The target is a DUF1697 domain-containing protein from Bacteria, and the binder is a 67-residue minibinder.

Target sequence: MYLALLRGINVGGKAKLPMKELAAIFTACGATAVRTYIQSGNVVFEAKPHEAAEACVAKVTEEIAKQYGYPGRIVLRSTEELRETFTHNPFLKAGAVESTLHVYFLNDLPAAGAVKALDPLRSEPDAFAVHKRAVYLHLPNGMARTKLTNAYFDSKLKTVSTARNWNTIGKLLEMMEA

Starting binder sequence: QEYELTPEGEAALRNFASSDPPPEDVASDLVNSKFSVDESTAILVRLFPDEDPRALRRLVERVAAQQ

The two are predicted to dock like this:
């Protein structure tokens, strides 16, 4: 079971991409058991082997760019990868309120030097922690005013990131394990 | 939309545009961040151009009343 996370699907295209059409595109590109969650570009699907999931995502990316003008990126996770992310939130373990928690899913594993160069004081009291291909965010004052942006981490970590709030991540993992 | 965003509103729009959040989460975040109902609605309309603007405003107003 795999998760595709589409970045900026509601704001990045020339035409609206209905979730039913997004699911149909995944199926046409070789995915099975395709389900979407909310209107936010969350797609759960089966593909075997892992290379087939990557190939499927590549084909979907081309198709939605062609049909809808969607210029964005698709981040791929397996069930195991999402479960690891879900079980390693240091801010949740420290008692942070779930509504203040977000994750930036990174497409690529960042270099250790790039991680060390991040400014931990950039957006106090907002905090972050990097673990593998995830950046955990604790945003006590919300996303609207934070300086811990996708653009900041994309630039510093030389990758593409896509954000989800903690509640969404829990629901997606539940769907993938069902 | 003709509403002119503040510099802070433009920054918020950029933050949400890169993360693909649902309208309810955006509305709550903006209200808790002390954006006006008018500016919050304007940001939501730009993020969700296919949603009914009046429904987006009612969402913002409902969230603001829960403060």
């Amino acid at each position: 079971m795999y998760l595709a996370l589409l970045r900026g699907i509601n704001v990045g295209g020339k035409a609206k991409l209905p979730m039913k059409e997004l699911a149909a595109i995944f199926t046409a590109c070789g995915a099975t058991a395709v389900r979407t969650y909310i209107q936010s570009g969350n797609v759960v699907f089966e593909a075997k082997p892992h290379e087939a999931a990557e190939a499927c995502v590549a084909k979907v990316t081309e198709e939605i760019a062609k049909q809808y003008g969607y210029p964005g990126r698709i981040v791929l996770r397996s069930t195991e990868e999402l479960r690891e992310t879900f079980t390693h939130n240091p801010f949740l373990k420290a008692g942070a309120v779930e509504s203040t928690l977000h994750v930036y899913f990174l497409n690529d594993l960042p270099a250790a030097g790039a991680v060390k160069a991040l400014d931990p004081l950039r957006s106090e009291p907002d905090a972050f922690a990097v673990h593998k291909r995830a950046v955990y965010l604790h945003l006590p004052n919300g996303m609207a005013r934070t300086k811990l942006t996708n653009a900041y981490f994309d630039s510093k970590l030389k990758t593409v990131s896509t954000a989800r709030n903690w509640n969404t991540i829990g629901k997606l993992l539940e769907m993938m394990e069902a | 939309q003709e509403y002119e965003l503040t510099p802070e509103g433009e920054a918020a729009l950029r933050n949400f545009a890169s993360s693909d959040p649902p309208p309810e989460d955006v509305a709550s975040d903006l209200v808790n961040s002390k954006f006006s109902v008018d500016e919050s609605t304007a940001i939501l309309v730009r993020l969700f151009p296919d949603e009914d603007p009046r429904a987006l405003r009612r969402l913002v107003e409902r969230v603001a009343a829960q403060q």

All the structures and effects described here are computed, the effects by comparing how a structure prediction model rates each interface; none has been measured.

### Design 1: positions 22, 46 and 47

Design 1 carries three mutations to the starting binder: P to G at position 22, R to I at position 46 and L to V at position 47. In the baseline, loop residue P22 rests against the target's I38. On the binder's third helix, R46 lightly contacts the target's V11, and L47 grazes N10 and V11.

The design is expected to be a much weaker binder, so the starting design remains the baseline. The model no longer places the binder with confidence, which leaves no new contacts to read. The contacts at stake are modest and don't by themselves explain so large a drop.

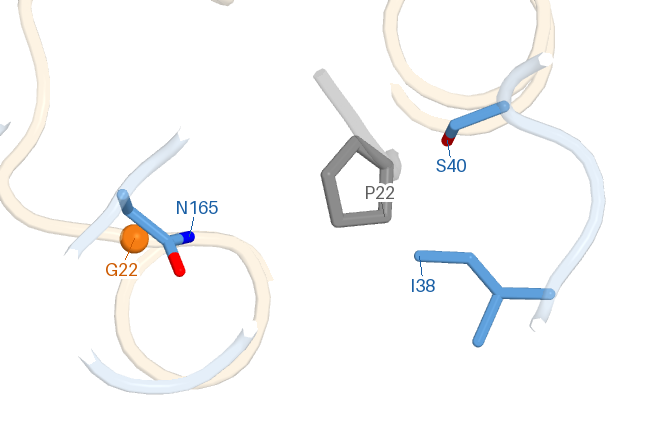
P to G at position 22, laid onto the earlier design's pose, near target residues I38, S40 and N165; the old side chain is gray, the new one orange and the target blue. Here and below, any dashes link polar atoms that lie close in one sampled model; the text goes by what most predictions agree on, which may be fewer bonds.

### Design 2: positions 33, 34 and 47

Here the mutations are S to D at position 33, K to F at position 34 and L to M at position 47. S33, on the binder's second helix, hydrogen-bonds through its side chain to the backbone of the target's N141. Its own backbone bonds to R145, which it also rests against. K34 is only lightly in contact with R145, and L47 with N10 and V11.

Design 2 scores far below the baseline, which is kept. Its predicted placement on the target is unreliable. One possible reason is size: D is larger than S and may not fit the same close position.

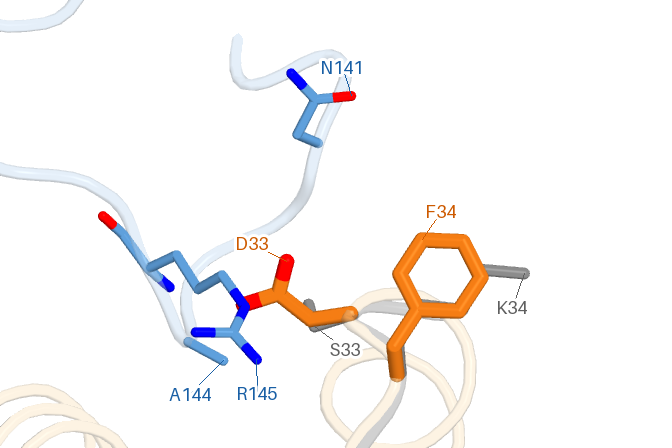
S to D at position 33 and K to F at position 34, laid onto the earlier design's pose, near target residues N141, A144 and R145.

### Design 3: positions 15 and 30

Two mutations come next: N to H at position 15 and L to K at position 30. N15, on the first helix, uses its side chain to hydrogen-bond to the target backbone at M143, A144 and T146. L30, on the second helix, has slight contact with A144.

Binding is predicted to be greatly impaired, and the baseline is unchanged. No trustworthy pose comes out of the model. H is bulkier than N, so it may be unable to reproduce N15's hydrogen bonds, though the change at L30 could also contribute.

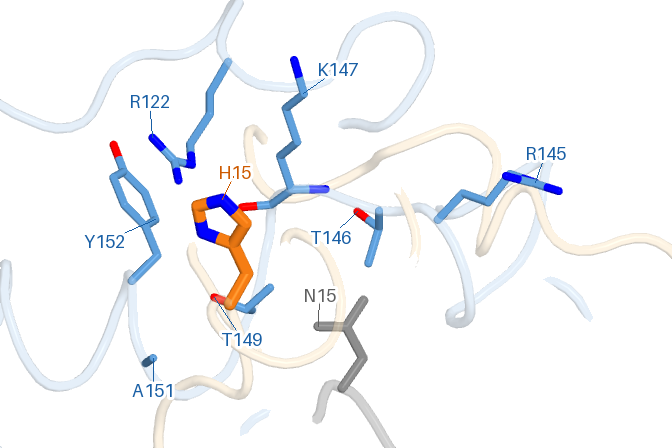
N to H at position 15, laid onto the earlier design's pose, near target residues R145, T146 and T149.

### Design 4: positions 11 and 15

This design combines A to M at position 11 with N to F at position 15. A11 makes slight contact with the target's A144, while N15 holds the hydrogen bonds to M143, A144 and T146 described above.

It is expected to be a far weaker binder than the baseline, which carries on. Again the model finds no dependable arrangement of the two chains. F has a nonpolar side chain that can't hydrogen-bond as N does, a likely part of the loss.

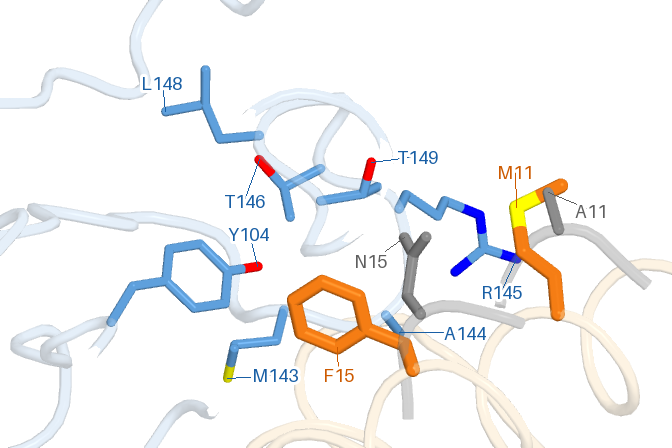
N to F at position 15 and A to M at position 11, near target residues M143, A144, R145 and T146.

### Design 5: positions 16 and 29

The mutations are F to L at position 16 and D to P at position 29. F16, on the first helix, rests against the target's M143 and A144. D29, on the second, sits against G142 and M143, and its side chain hydrogen-bonds to the backbone of M143 and A144.

Design 5 scores well below the baseline, and neither mutation is carried forward. The pose is not predicted with confidence. P has no polar side chain to replace D's hydrogen bonds, which probably matters, but this design can't separate the two changes.

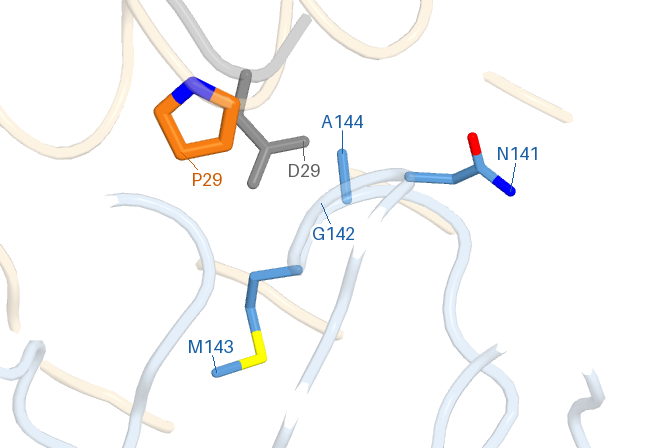
D to P at position 29, near target residues N141, G142, M143 and A144.

### Design 6: positions 16 and 33

F to Q at position 16 is paired with S to H at position 33. F16 covers M143 and A144; S33 bonds to the backbone of N141 with its side chain and to R145 with its backbone.

The pair is predicted to impair binding severely, leaving the baseline in place. The model can't settle the binder's position. H is much larger than S, so crowding near N141 and R145 is a plausible cause, alongside the loss of F16.

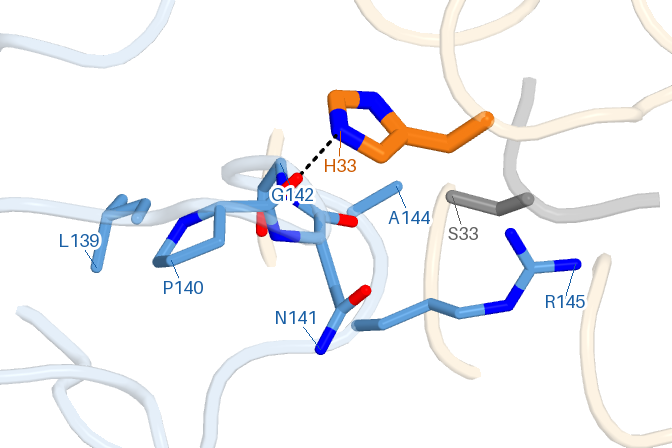
S to H at position 33, near target residues N141, G142, A144 and R145.

### Design 7: positions 17 and 20

Design 7 has A to W at position 17 and D to K at position 20. A17, near the end of the first helix, lightly contacts the target's G8 and V11. D20, in the loop that follows, rests against S40 and hydrogen-bonds to it through its backbone.

This is expected to be a much weaker binder, and the baseline stands. No firm pose is predicted. K reverses D's charge on a target surface that includes the basic residues R7 and R164, so repulsion may play a part.

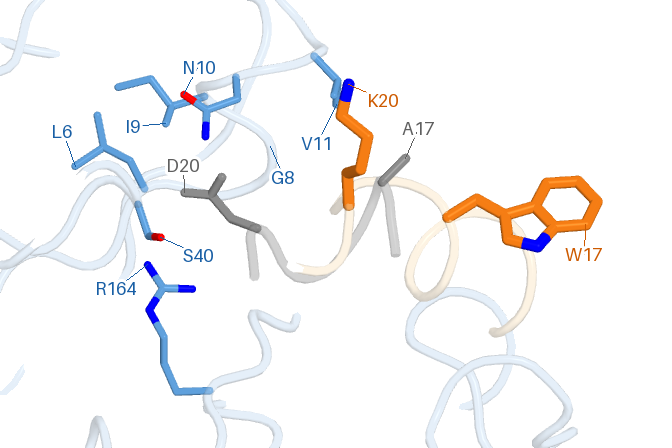
D to K at position 20 and A to W at position 17, laid onto the earlier design's pose, near target residues G8, V11, S40 and R164.

### Design 8: positions 22 and 35

Both mutations are in loops: P to Y at position 22 and F to Q at position 35. P22 sits against I38, and F35 against R145.

Design 8 scores about level with the baseline, and the baseline is retained. Y22 still rests against I38, while Q35 contacts R145 only slightly. Elsewhere, P21 gains contact with V11 and S19 loses its contact with A163. Taken together, these shifts may roughly cancel.

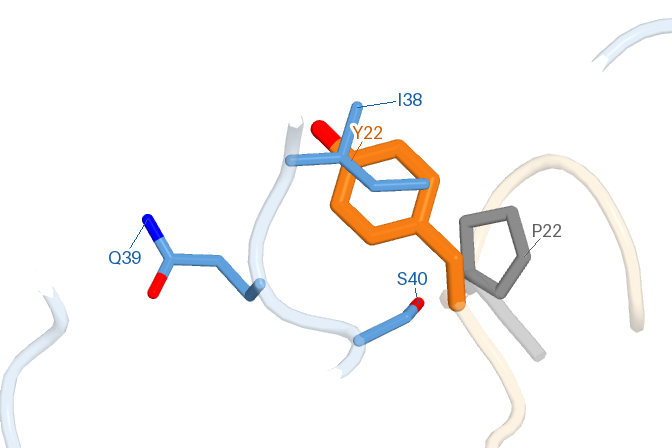
P to Y at position 22, near target residues I38, Q39 and S40.

### Design 9: positions 19, 21 and 49

Three loop mutations are made: S to A at position 19, P to L at position 21 and P to S at position 49. S19 rests against the target's A163, whereas P21 has only light contact with S40, and P49 with N10.

The design is predicted to improve binding greatly and becomes the new baseline. L21 now lies against H102, R164 and N165, and S49 against G13. A19 has slight contact with G8, N150 and A163, and the backbones of D20 and A163 hydrogen-bond. L21's larger nonpolar side chain may account for some of the gain, but the three changes aren't separated.

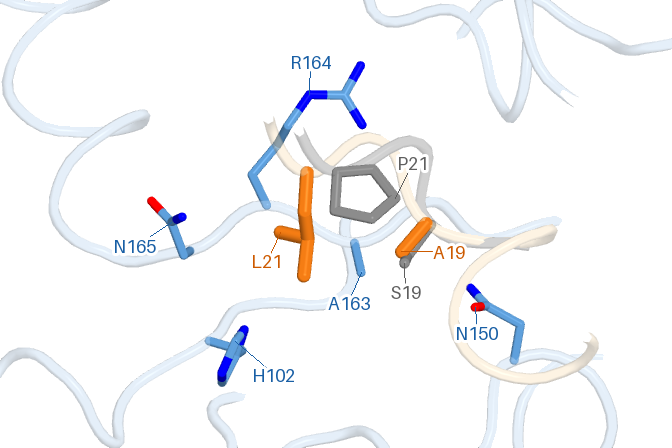
S to A at position 19 and P to L at position 21, near target residues H102, N150, A163, R164 and N165.

### Design 10: positions 16, 21 and 30

The new baseline receives F to R at position 16, L to V at position 21 and L to I at position 30. F16 covers M143 and A144, L21 reaches H102, R164 and N165, and L30 is in slight contact with A144.

Design 10 is expected to be a far weaker binder, so design 9 remains the baseline. Confidence in the pose is lost. R puts a charged side chain where F16 made nonpolar contact, which is a likely problem; the changes at L21 and L30 are milder.

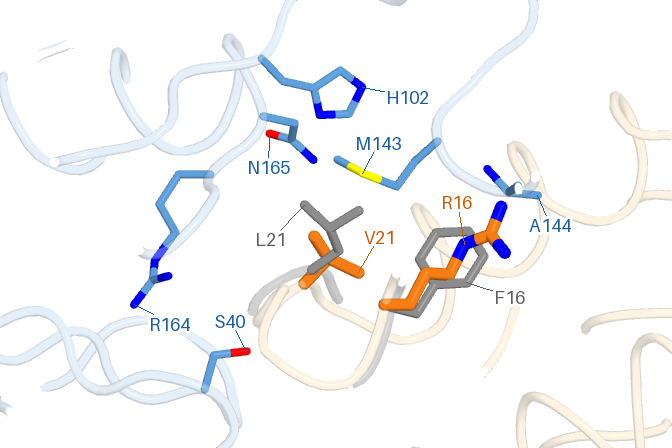
L to V at position 21 and F to R at position 16, laid onto the earlier design's pose, near target residues H102, M143, A144, R164 and N165.

### Design 11: positions 16 and 18

Two first-helix mutations are combined: F to L at position 16 and S to N at position 18. F16 rests against M143 and A144, and S18 against N150.

Design 11 scores above the baseline by a plain margin and replaces it. L16 keeps both of F16's contacts, and N18 touches R7 as well as N150. N15 now also rests against A144, A19 against M143 and D20 against R7. In exchange, D20 loses its contact with S40 and its backbone bond to A163, and L47 leaves V11. N's larger polar side chain may help it reach R7.

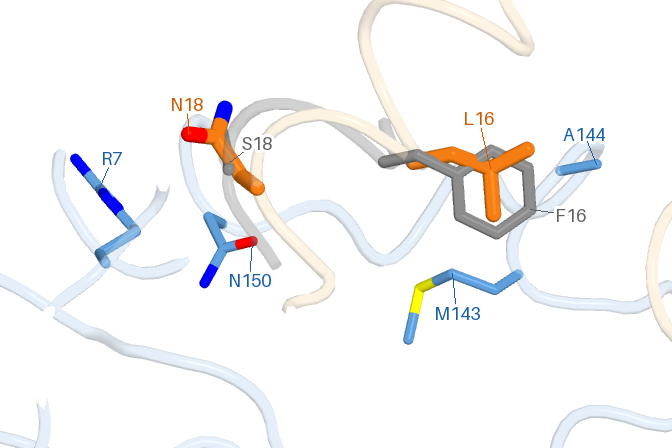
S to N at position 18 and F to L at position 16, near target residues R7, M143, A144 and N150.

### Design 12: positions 29 and 33

On the second helix, D to R at position 29 joins S to Q at position 33. D29 hydrogen-bonds to the backbone of M143 and A144, and S33 to that of N141, with a further bond from S33's backbone to R145.

Binding is predicted to be strongly impaired, and design 11 stays as the baseline. The model gives no reliable pose. R is larger than D and opposite in charge, so it is unlikely to take over D29's role.

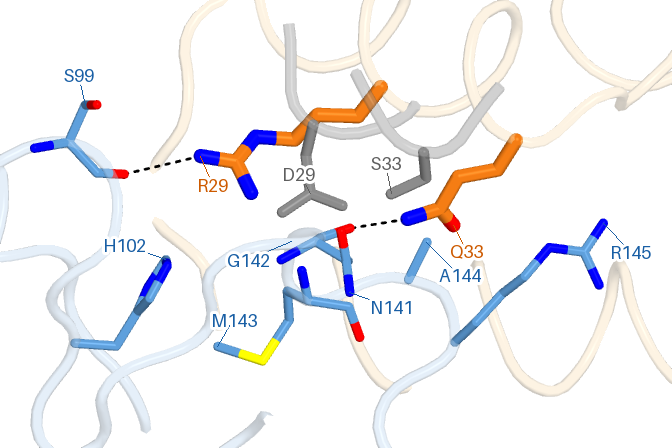
S to Q at position 33 and D to R at position 29, near target residues N141, G142, M143, A144 and R145.

### Design 13: positions 12, 16 and 35

The mutations are A to I at position 12, L to V at position 16 and F to I at position 35. A12 rests against A144, L16 against M143 and A144, and F35 against R145.

The design scores far below the baseline, which is kept. I12 adds contact with R145, and E8 forms a salt bridge with it. D25 gains contact with N165 and a hydrogen bond to T168. Yet V16 loses M143, I35 touches A144 and R145 only slightly, and N15 loses its bond to M143. L21 also leaves H102, and S33 leaves R145's side. V's smaller size may explain the loss at M143, but the contacts don't fully account for the size of the drop.

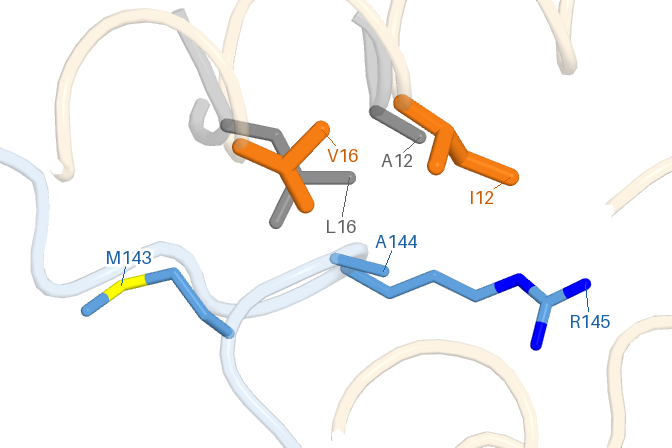
A to I at position 12 and L to V at position 16, near target residues M143, A144 and R145.

### Design 14: positions 17 and 22

A to M at position 17 is tried with P to T at position 22. In the baseline A17 rests against V11, and P22 against I38.

This design is expected to be a stronger binder, by a plain margin, and becomes the baseline. M17 covers both V11 and G12, and the backbones of L47 and G12 now hydrogen-bond. T22 keeps only slight contact with I38, D20 loses a hydrogen bond to T162, and L21 loses H102. M's longer nonpolar side chain probably helps it cover more of the loop.

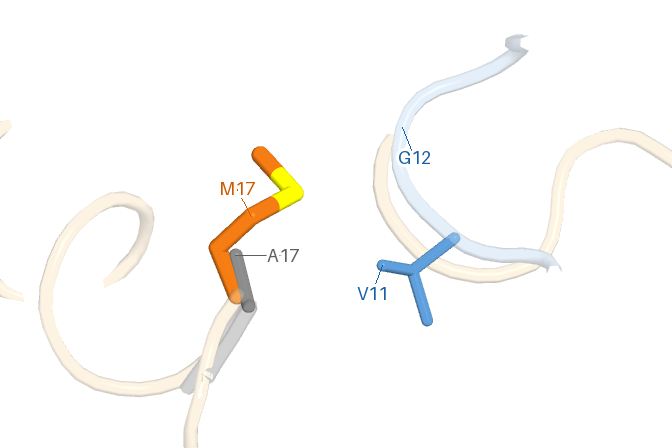
A to M at position 17, near target residues V11 and G12.

### Design 15: positions 21, 34 and 50

The three mutations are L to A at position 21, K to F at position 34 and D to N at position 50. L21 rests against N165, K34 lightly contacts R145, and D50 forms a salt bridge with K16.

Design 15 is predicted to bind far more weakly, and design 14 remains the baseline. The binder's placement becomes uncertain. N is uncharged and can't keep the salt bridge with K16, one likely cost among three changes.

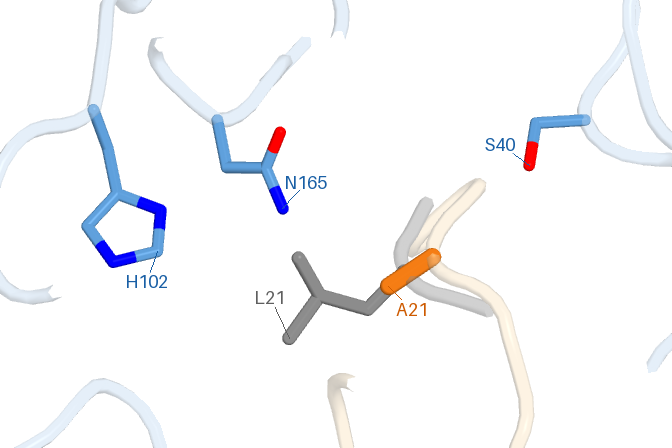
L to A at position 21, laid onto the earlier design's pose, near target residues S40, H102 and N165.

### Design 16: positions 12, 15 and 22

Here A to I at position 12, N to V at position 15 and T to I at position 22 are combined. A12 and N15 both rest against A144, N15 also hydrogen-bonds to the backbone of M143, A144 and T146, and T22 lightly contacts I38.

The design scores far below the baseline, which is unchanged. Its pose can't be trusted. V's nonpolar side chain can't form N15's hydrogen bonds, a probable contributor.

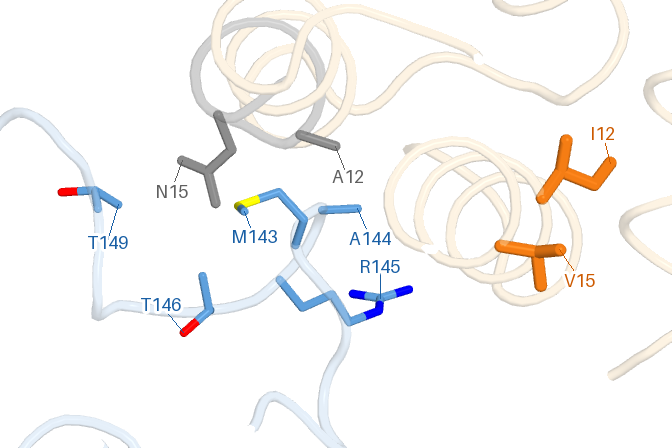
N to V at position 15 and A to I at position 12, laid onto the earlier design's pose, near target residues M143, A144, R145 and T146.

### Design 17: positions 20 and 35

The mutations are D to L at position 20 and F to N at position 35. D20 forms a salt bridge with R164, hydrogen-bonds to the backbone of G8 through its side chain and to S40 through its own backbone, and touches R7. F35 rests against R145.

It is expected to be a much weaker binder, so design 14 is kept. L20 retains only contact with R164, N35 hydrogen-bonds to R145, and L47 loses its backbone bond to G12. Uncharged L can't form D20's salt bridge, which probably outweighs the new bond from N35.

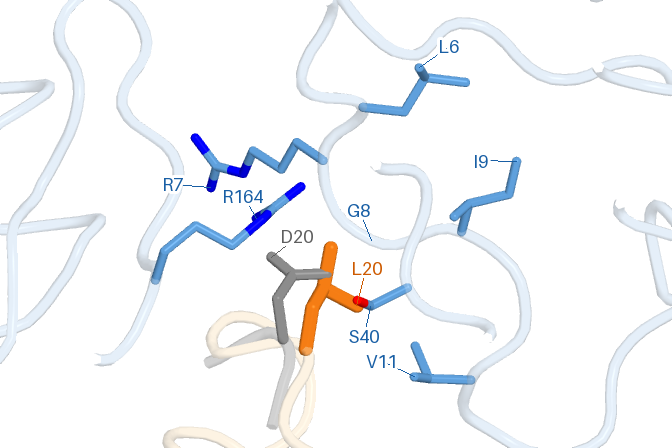
D to L at position 20, near target residues R7, G8, S40 and R164.

### The best design

Design 14 is the best overall and is predicted to bind far more strongly than the starting design. It carries L16, M17, N18, A19, L21, T22 and S49.

Final binder sequence: QEYELTPEGEAALRNLMNADLTPEDVASDLVNSKFSVDESTAILVRLFSDEDPRALRRLVERVAAQQ

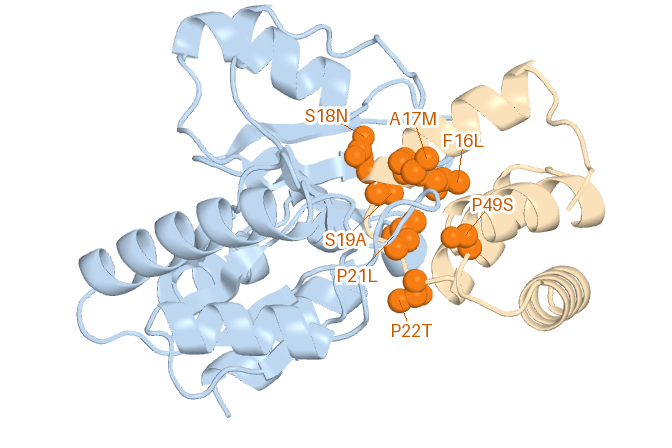
The whole final complex, with the target pale blue, the binder pale orange and the side chains that differ from the start shown as orange spheres.

### What this target favors in a binder

The predictions favor a binder that meets the target's exposed loop backbone with small, well-placed polar side chains. N15, D29 and S33 do this across N141 to T146. Every replacement tried at these positions came with a large predicted loss, though always alongside another mutation.

Acidic side chains suit the basic residues nearby: D20 pairs with R164, and D50 with K16. Designs that reverse or remove the charge at position 20, or remove it at position 50, fare much worse.

Nonpolar side chains of the right size fill the gaps between these polar contacts. L at position 16 suits M143 and A144, where designs with Q, R or V do poorly. M at position 17 suits V11 and G12, while the design with W fails. L at position 21 appears in the largest gain, and designs that shorten it to V or A lose badly.

Some positions give weaker lessons. At position 22, T belongs to an improved design and Y to a neutral one, but G and I to poor ones, so no simple rule emerges. F35 may tolerate change, since Q appears in the neutral design. I at position 12 and F at position 34 each appear in two poor designs and are best avoided, with the caution that neither was tested alone.